Scientist: The site on this phage tail protein from Oxalobacteraceae is mostly helical, with aromatic and aliphatic side chains lying among charged ones and a loop alongside. How does a minibinder cover the greasy parts while giving the polar groups suitable partners?

The target sequence is: MSKQKIKVKLGNAPKNFKKVVEIVLLSGVIGEIEMSFIYRTRKQFAELVDERMAAAAEAEKVEAEKQSELETAGAAGGAPAVVKSKTVLDWFNEADEGNAAYVLKIADGWDLDDPFTEKSLLQLENENPGALNAIATVYRTAVAEARTKN

The starting binder, of 94 residues, is: SFFFVDDESYAIVQIAVTVLVESDEGSSLSEIVDEAKDRLRENDLDNVDIDAKRRGDVIEFDVRFDDDFLDRTFRYIVRYDRRRNTLEVRLERD

Structure prediction before any mutation:
Amino acid sequence: MSKQKIKVKLGNAPKNFKKVVEIVLLSGVIGEIEMSFIYRTRKQFAELVDERMAAAAEAEKVEAEKQSELETAGAAGGAPAVVKSKTVLDWFNEADEGNAAYVLKIADGWDLDDPFTEKSLLQLENENPGALNAIATVYRTAVAEARTKN
Amino acid sequence: SFFFVDDESYAIVQIAVTVLVESDEGSSLSEIVDEAKDRLRENDLDNVDIDAKRRGDVIEFDVRFDDDFLDRTFRYIVRYDRRRNTLEVRLERD
């Protein structure tokens, strides 16, 4: 069995690629979305993860500074400091917003009639819980498969 | 703010949070941890280590897992205050 060879060509990586994502609709039927994903190598994907970790650390630093200021004001004024915990509902809403923002970083479109926006992604998740994570999982799998198929 | 770094961390943390929020007031820590591990296995998320502490109405999960694709270990602290019905989740760094 002869091994297929192709000439490597630097600078010719595509900007995006298409993948079908399957989601379970509320009816129990499988729906399909063809996503246009932004091409990333494994190294570039790891860089995205590092960027998100750094953003999380910066957000925690800003919140810690804010909490310290409120505690100082609370001690002086007698009012309790504002605690940085969130209600369960607020936490889930923020998690959905974060996941939608992630999808907007890994993809630039889809084949749905709706515009590819944060609002549409939040509606998709609200009507089909787990849809955004399914999109994210297909992306990571595709990035991993490109590594193994070379 | 957003602290999920990829699809796997999202799924693991979501399950941990859901189990904590759904837990009965009378449940032991071991019962709550076992439920979380069972749901993780049902979702093919093996090799997640969970340590739990309780202080009054607050339950804390220390969640650790390896991401084989990224070749990294992640650690999340999930704290649920049952009396206030509030959550705190943070990504721990080295």

Colleague: It brings a helix, several strands and its loops to the surface, and we can examine them through replacements, comparing each design with the running best. All the structures and binding effects here are computed, and none is measured.

Scientist: What happens when the starting binder takes Y10R, D71Q and F74M? Y10, in its first helix, rests on target N99 and N133. On a strand, D71 grazes target R42 and F74 lies against target M53.

Colleague: Predicted binding is greatly reduced. R10 hydrogen-bonds to target N99 and touches Y102, but brings its positive charge close to target R52. Neither Q71 nor M74 holds a steady contact. Repulsion and lost packing could both contribute.

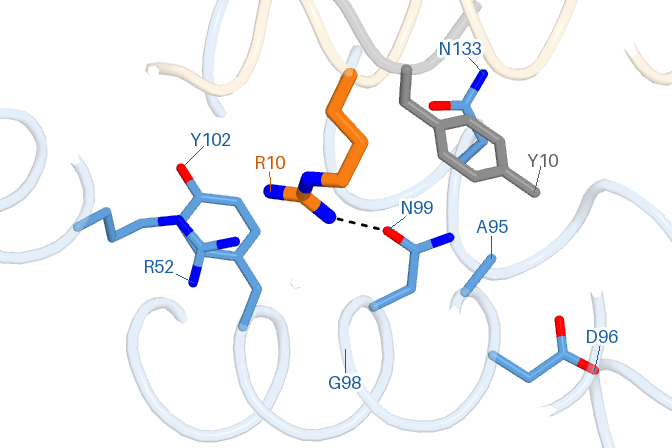
Y10R is shown near target R52, N99, Y102 and N133, with the old side chain gray, the new one orange and target residues blue. Only one of the repeated predictions is pictured each time, with dashes for its possible hydrogen bonds; the text goes by what most predictions agree on, which may be fewer bonds.

Scientist: And E8V alone? E8, in the same helix, only brushes target R140.

Colleague: It is predicted to strengthen binding, and this design becomes the running best. V8 packs against R140. Arginine has a hydrocarbon stretch beneath its charged tip, and a snug nonpolar contact may be worth more here than a glutamate that forms no steady salt bridge.

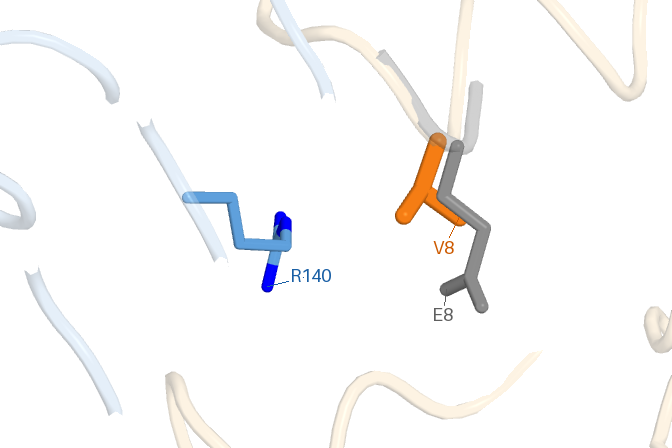
E8V is shown beside target R140.

Scientist: On that background, what about F3L, F4Y and L91Y? In the N-terminal loop, F3 touches target A56, while F4 touches target A95 and hydrogen-bonds through its backbone to R52. L91, on the last strand, meets target M53.

Colleague: Together they are predicted to impair binding. L3 has no lasting contact. Y4 keeps the backbone bond, shifts to target G98 and N99, and hydrogen-bonds to N99, while Y91 still meets M53. The new bonds apparently fail to offset the costs, though no single replacement can be blamed.

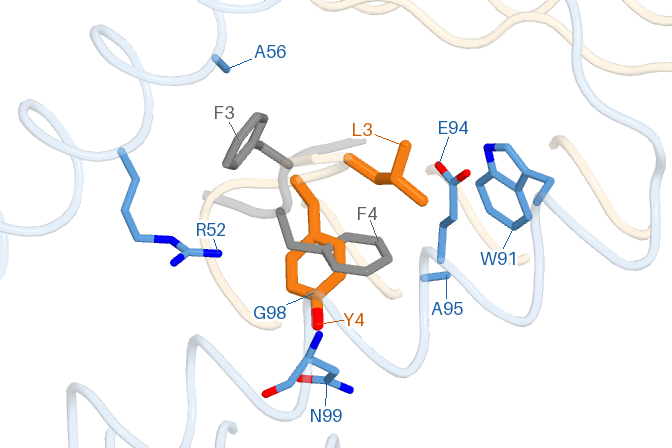
F4Y and F3L are shown with target R52, A56, A95, G98 and N99.

Scientist: Suppose the binder takes S1Y, Y10S and T86Y. S1 skims target A59, K86 and E94, Y10 lies on target N99 and N133, and the strand residue T86 rests on target S85 and K86.

Colleague: Predicted binding is essentially unchanged, so the running best stays. Y1 hydrogen-bonds to target E63 and packs on it and K86. S10 hydrogen-bonds to target N99, and Y86 lies against target S85 and T87. Gains and losses may cancel, but the ring at position 10 seems dispensable in this combination.

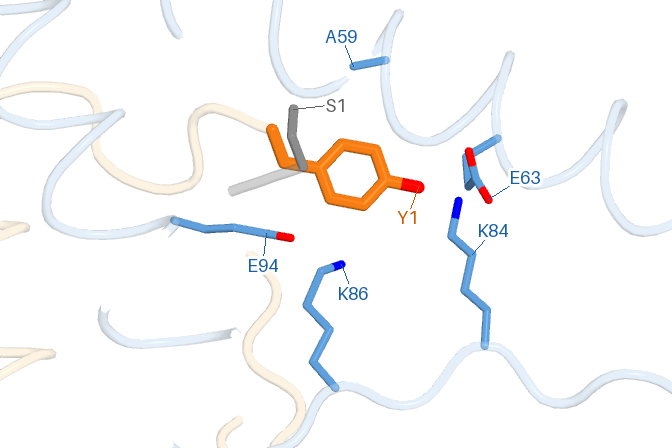
S1Y is shown with target A59, E63, K84, K86 and E94.

Scientist: How do F3I, F69Q and N85M fare? F3 touches target A56. The loop residue F69 nestles among target R42, F45, V143 and A144, with a backbone hydrogen bond to R42. N85, on the last strand, touches target V88 and pairs with its backbone.

Colleague: The set is predicted to weaken binding. I3 reaches target R52, A55 and A56, and M85 keeps only the backbone pairing. Q69 retains its backbone bond but gives up the largely nonpolar pocket to hydrogen-bond with target R140. Vacating that pocket is a plausible cost, although it isn't isolated.

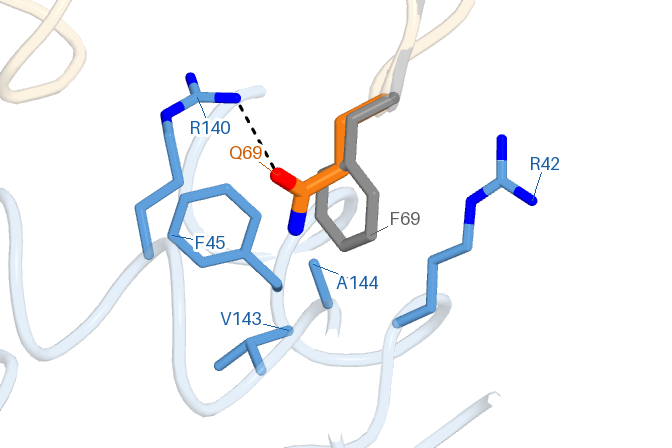
F69Q is shown among target R42, F45, R140, V143 and A144.

Scientist: Next door, L70 sits on target F45, A46 and V49. What does L70Y do?

Colleague: Predicted binding is sharply reduced. Y70 keeps only V49, and binder D6 loses a salt bridge to target R140. A long, flat ring with a polar tip probably cannot settle where the branched leucine fits, and the disturbance seems to spread.

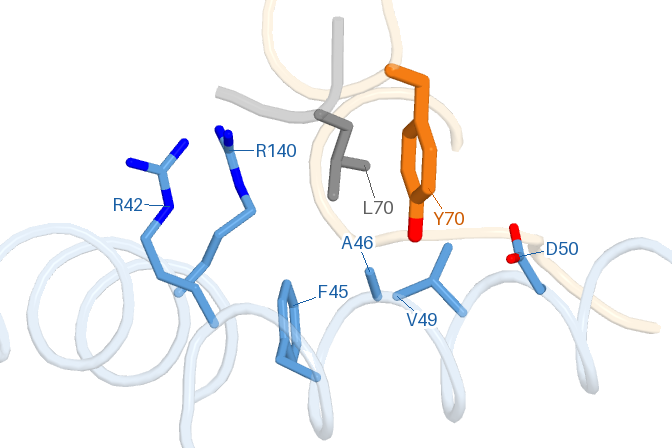
L70Y is shown with target F45, A46, V49 and R140.

Scientist: What of I15A? I15 belongs to the first helix and has no steady contact with the target.

Colleague: That leaves predicted binding about the same, and it isn't kept. A15 makes no steady contact either, so trimming this side chain presumably takes nothing from the interface.

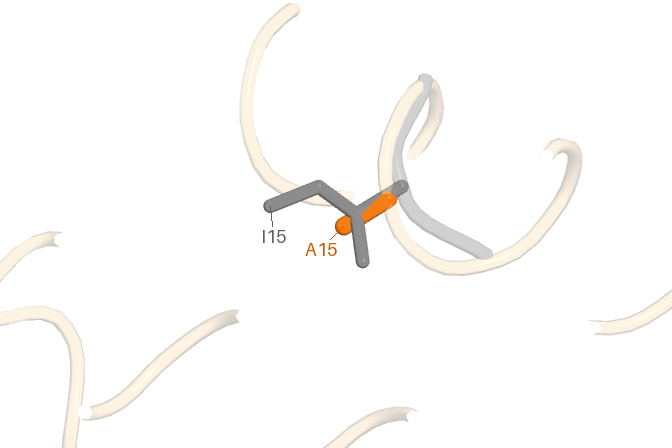
I15A is shown with no target residue near enough to draw.

Scientist: Near the binder's C terminus, R93 touches target A57 and hydrogen-bonds to the backbone of target M53. What follows from R93K?

Colleague: There is no appreciable change in predicted binding, and arginine stays. K93 holds on to neither partner, which suggests that these contacts contribute little.

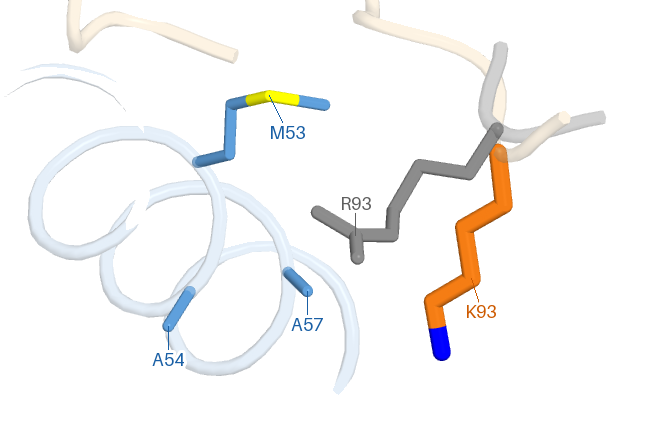
R93K is shown near target M53, A54 and A57.

Scientist: Consider L87W on the last strand. L87 packs against target V88 and W91 and pairs with the backbone of target K86.

Colleague: It is predicted to impair binding severely. W87 keeps the K86 pairing and the V88 contact but loses W91. Binder N85 no longer pairs with target V88, and binder Q14 and V17 come off target F92. The indole is probably too bulky, pushing neighboring parts of the interface out of place.

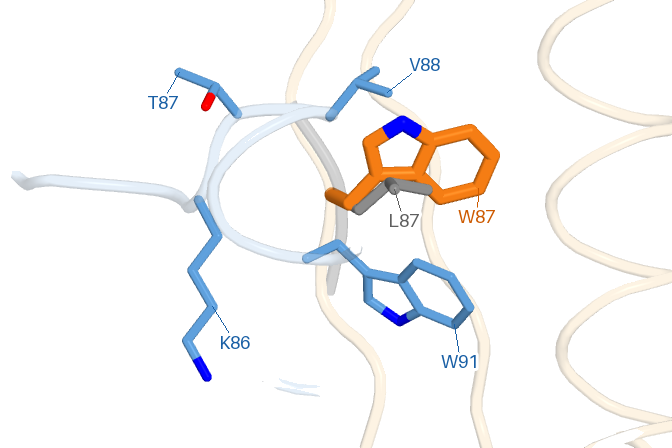
L87W is shown with target K86, T87, V88 and W91.

Scientist: In the N-terminal loop, F2 leans on target W91. What about F2L?

Colleague: Predicted binding holds level, so F2 remains. L2 also leans on W91, suggesting that a nonpolar side chain serves here without needing to be aromatic.

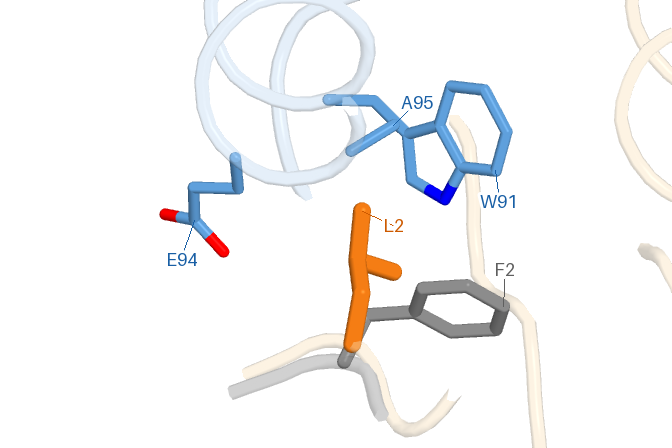
F2L is shown beside target W91, E94 and A95.

Scientist: And F69M, where the phenylalanine lies among target R42, F45, V143 and A144?

Colleague: Again predicted binding is effectively unchanged, and the running best stands. M69 preserves those contacts and the backbone bond to R42, and also touches target R140. Flexible, nonpolar methionine seems to fill the pocket about as well as the ring. That fits the idea that glutamine's polarity was a liability, without proving it.

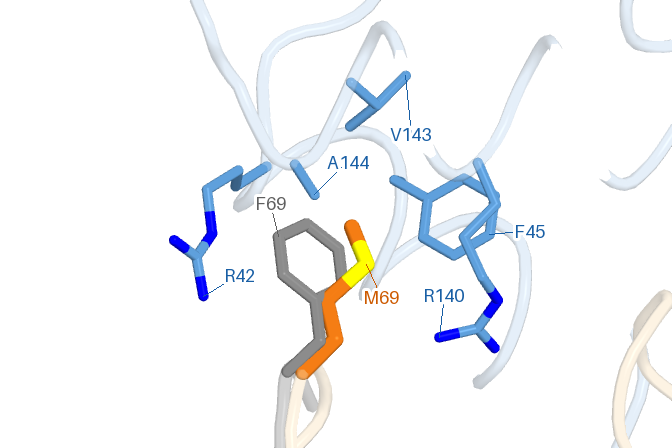
F69M is shown among target R42, F45, R140, V143 and A144.

Scientist: What does L87A do, given the leucine's packing on target V88 and W91 and its backbone pairing with K86?

Colleague: Predicted binding barely moves, and leucine is retained. A87 keeps the pairing and still touches W91, while binder Y80 picks up a contact with target V88. Taken with tryptophan, this suggests that the position tolerates spare room much better than crowding.

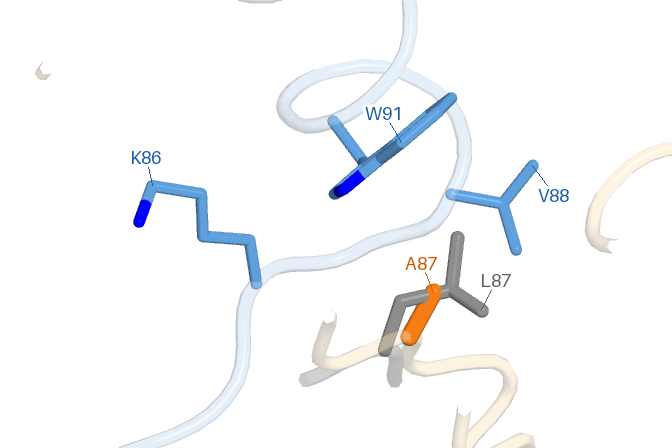
L87A is shown with target K86, V88 and W91.

Scientist: Take F4V, D6G and D7N together. F4 touches target A95 and bonds through its backbone to R52. D6, in the loop, and D7, in the first helix, each form a salt bridge with target R140. D7 also packs on target A136, T137 and R140 and hydrogen-bonds to T137.

Colleague: Predicted binding is reduced. V4 has no steady partner, and G6 and N7 merely graze target Y102. Stripping this negative charge from around R140 is a likely cause, though glycine could also loosen the loop.

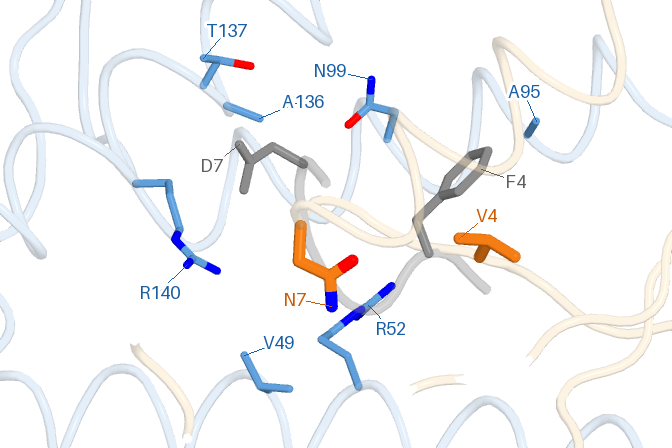
D7N and F4V are shown with target R52, A95, A136, T137 and R140.

Scientist: What if F4V comes with N85E and E88D instead? F4 has its contacts with target R52 and A95, N85 touches and pairs with target V88, and binder E88, on the same strand, brushes target S85.

Colleague: This combination is predicted to improve binding and becomes the running best, joining E8V. V4 keeps the backbone bond to R52 and packs on target G98 and N99. E85 retains the backbone pairing, and D88 only skims target K84 and S85. Binder S1, F3 and D6 gain contacts with target E60, R52 and Y102, respectively. The N-terminal loop may be seating better, but the credit belongs to the set. Valine at position 4 is evidently acceptable, which points toward the aspartate replacements in the previous design.

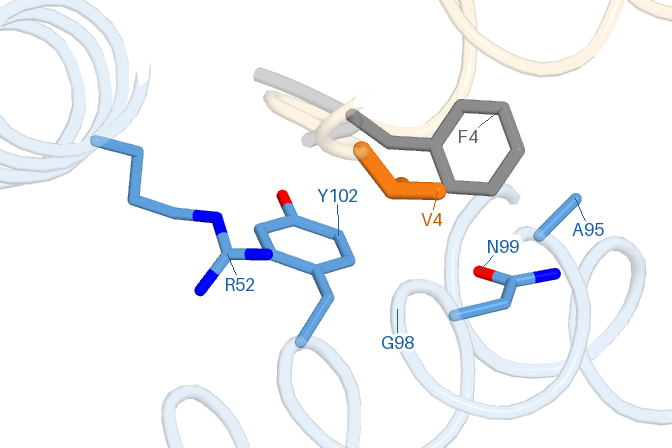
F4V is shown with target R52, A95, G98, N99 and Y102.

Scientist: From there, how about R84V, V89R and L91I? The loop residue R84 grazes target V83, while on the last strand V89 rests on target W91 and L91 on target M53.

Colleague: They are predicted to weaken binding. V84 makes no steady contact and R89 scarcely reaches target E60 and W91. I91 keeps M53 and adds a backbone bond to E60, but binder S1 loses its bond to E60, and binder E85 its pairing with target V88. Putting a long, charged residue in place of valine beside W91 may unsettle the strand, though the replacements can't be separated.

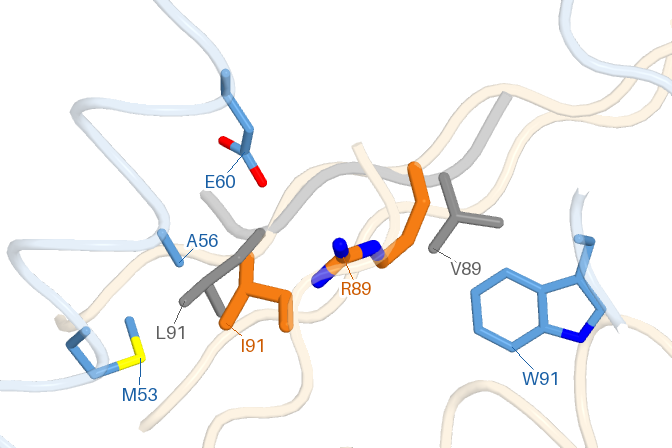
L91I and V89R are shown with target M53, A56, E60 and W91.

Scientist: Binder D6 now touches target V49 and Y102 as well as forming its salt bridge with R140. What is the effect of D6Q?

Colleague: Predicted binding is reduced. Q6 keeps V49 but loses Y102 and the salt bridge. A neutral amide cannot balance arginine's charge, and the extra length may matter too.

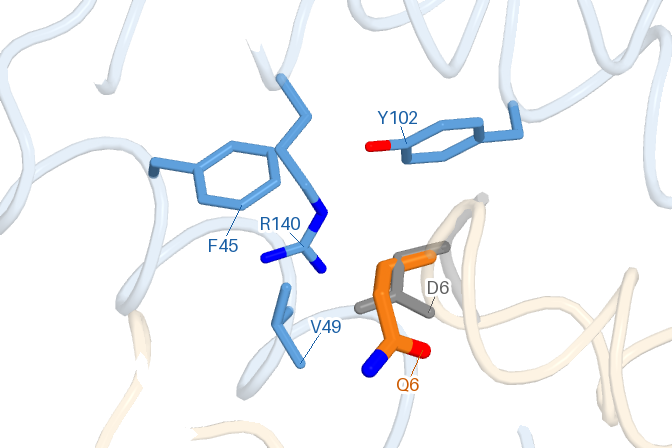
D6Q is shown with target F45, V49, Y102 and R140.

Scientist: And D7I, Y80K and E85F? D7 packs on target A136, T137 and R140 and forms a salt bridge with R140. The strand residue Y80 just reaches target V88, whose backbone pairs with binder E85.

Colleague: These are predicted to weaken binding greatly. The binder has no reliable placement on the target, so the new contacts can't be described. Losing the D7 salt bridge may contribute, as may the strand replacements.

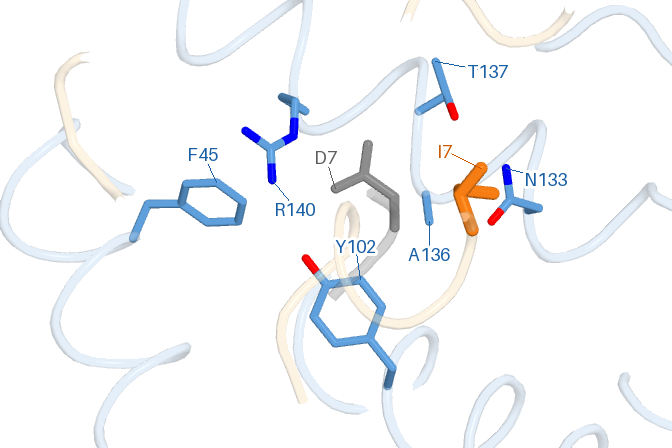
D7I is laid onto the earlier design's pose, near target N133, A136, T137 and R140.

Scientist: What about D6E, with the aspartate touching target V49 and Y102 and forming a salt bridge to R140?

Colleague: It is predicted to impair binding. E6 keeps all those contacts, so they don't explain the result, although binder S1 loses its backbone bond to target E60. Since glutamine and glutamate are both a carbon longer than aspartate, I infer that the short reach matters and charge alone is not enough.

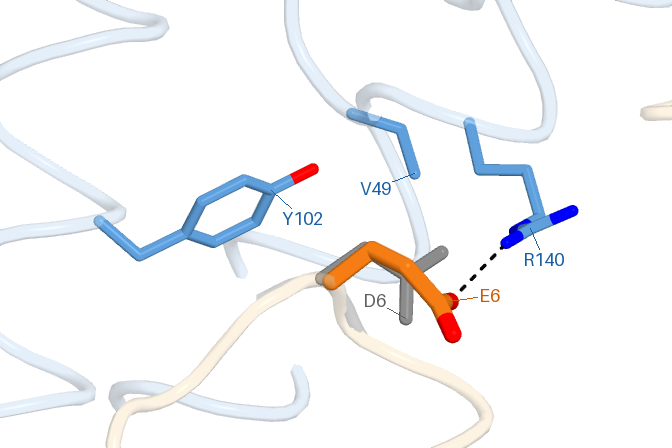
D6E is shown with target V49, Y102 and R140.

Scientist: Which design is best overall?

Colleague: The one carrying F4V, E8V, N85E and E88D. Its predicted binding is greatly improved over the start, and its interface is modelled with confidence.

Its sequence is: SFFVVDDVSYAIVQIAVTVLVESDEGSSLSEIVDEAKDRLRENDLDNVDIDAKRRGDVIEFDVRFDDDFLDRTFRYIVRYDRRRETLDVRLERD

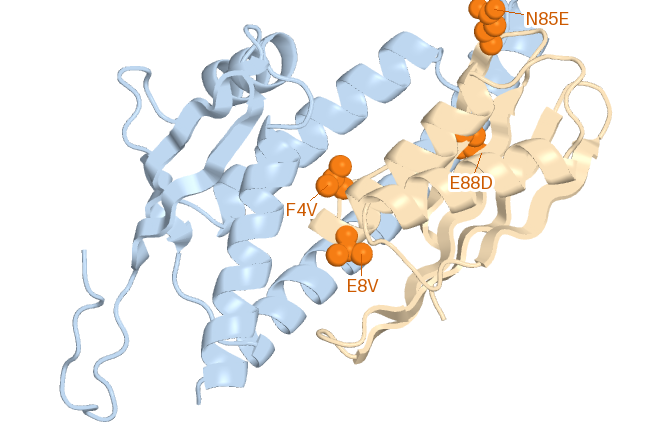
The whole final complex is shown with the target pale blue, the binder pale orange and the side chains that differ from the start as orange spheres.

Scientist: So what does this target want from a binder?

Colleague: The predictions favor acidic and nonpolar residues together around target R140: a short aspartate at binder position 6, salt bridges from D7 and D67, and valine at 8. They favor phenylalanine or methionine at 69 and leucine at 70 over the patch around target F45.

In the modelled interface, binder F2, V13, V17 and V89 cover target W91, and binder V5, F74 and L91 cover target M53. The N-terminal backbone bonds to target R52, while binder positions 85 and 87 pair with the backbone of target V88 and K86, with leucine or alanine suiting 87.

The clearest things to avoid are tyrosine at 70, tryptophan at 87 and a longer side chain at 6. Less certainly, because they came with other replacements, the predictions disfavor positive charge at 10, a polar residue at 69, arginine at 89 and loss of the acid at 7.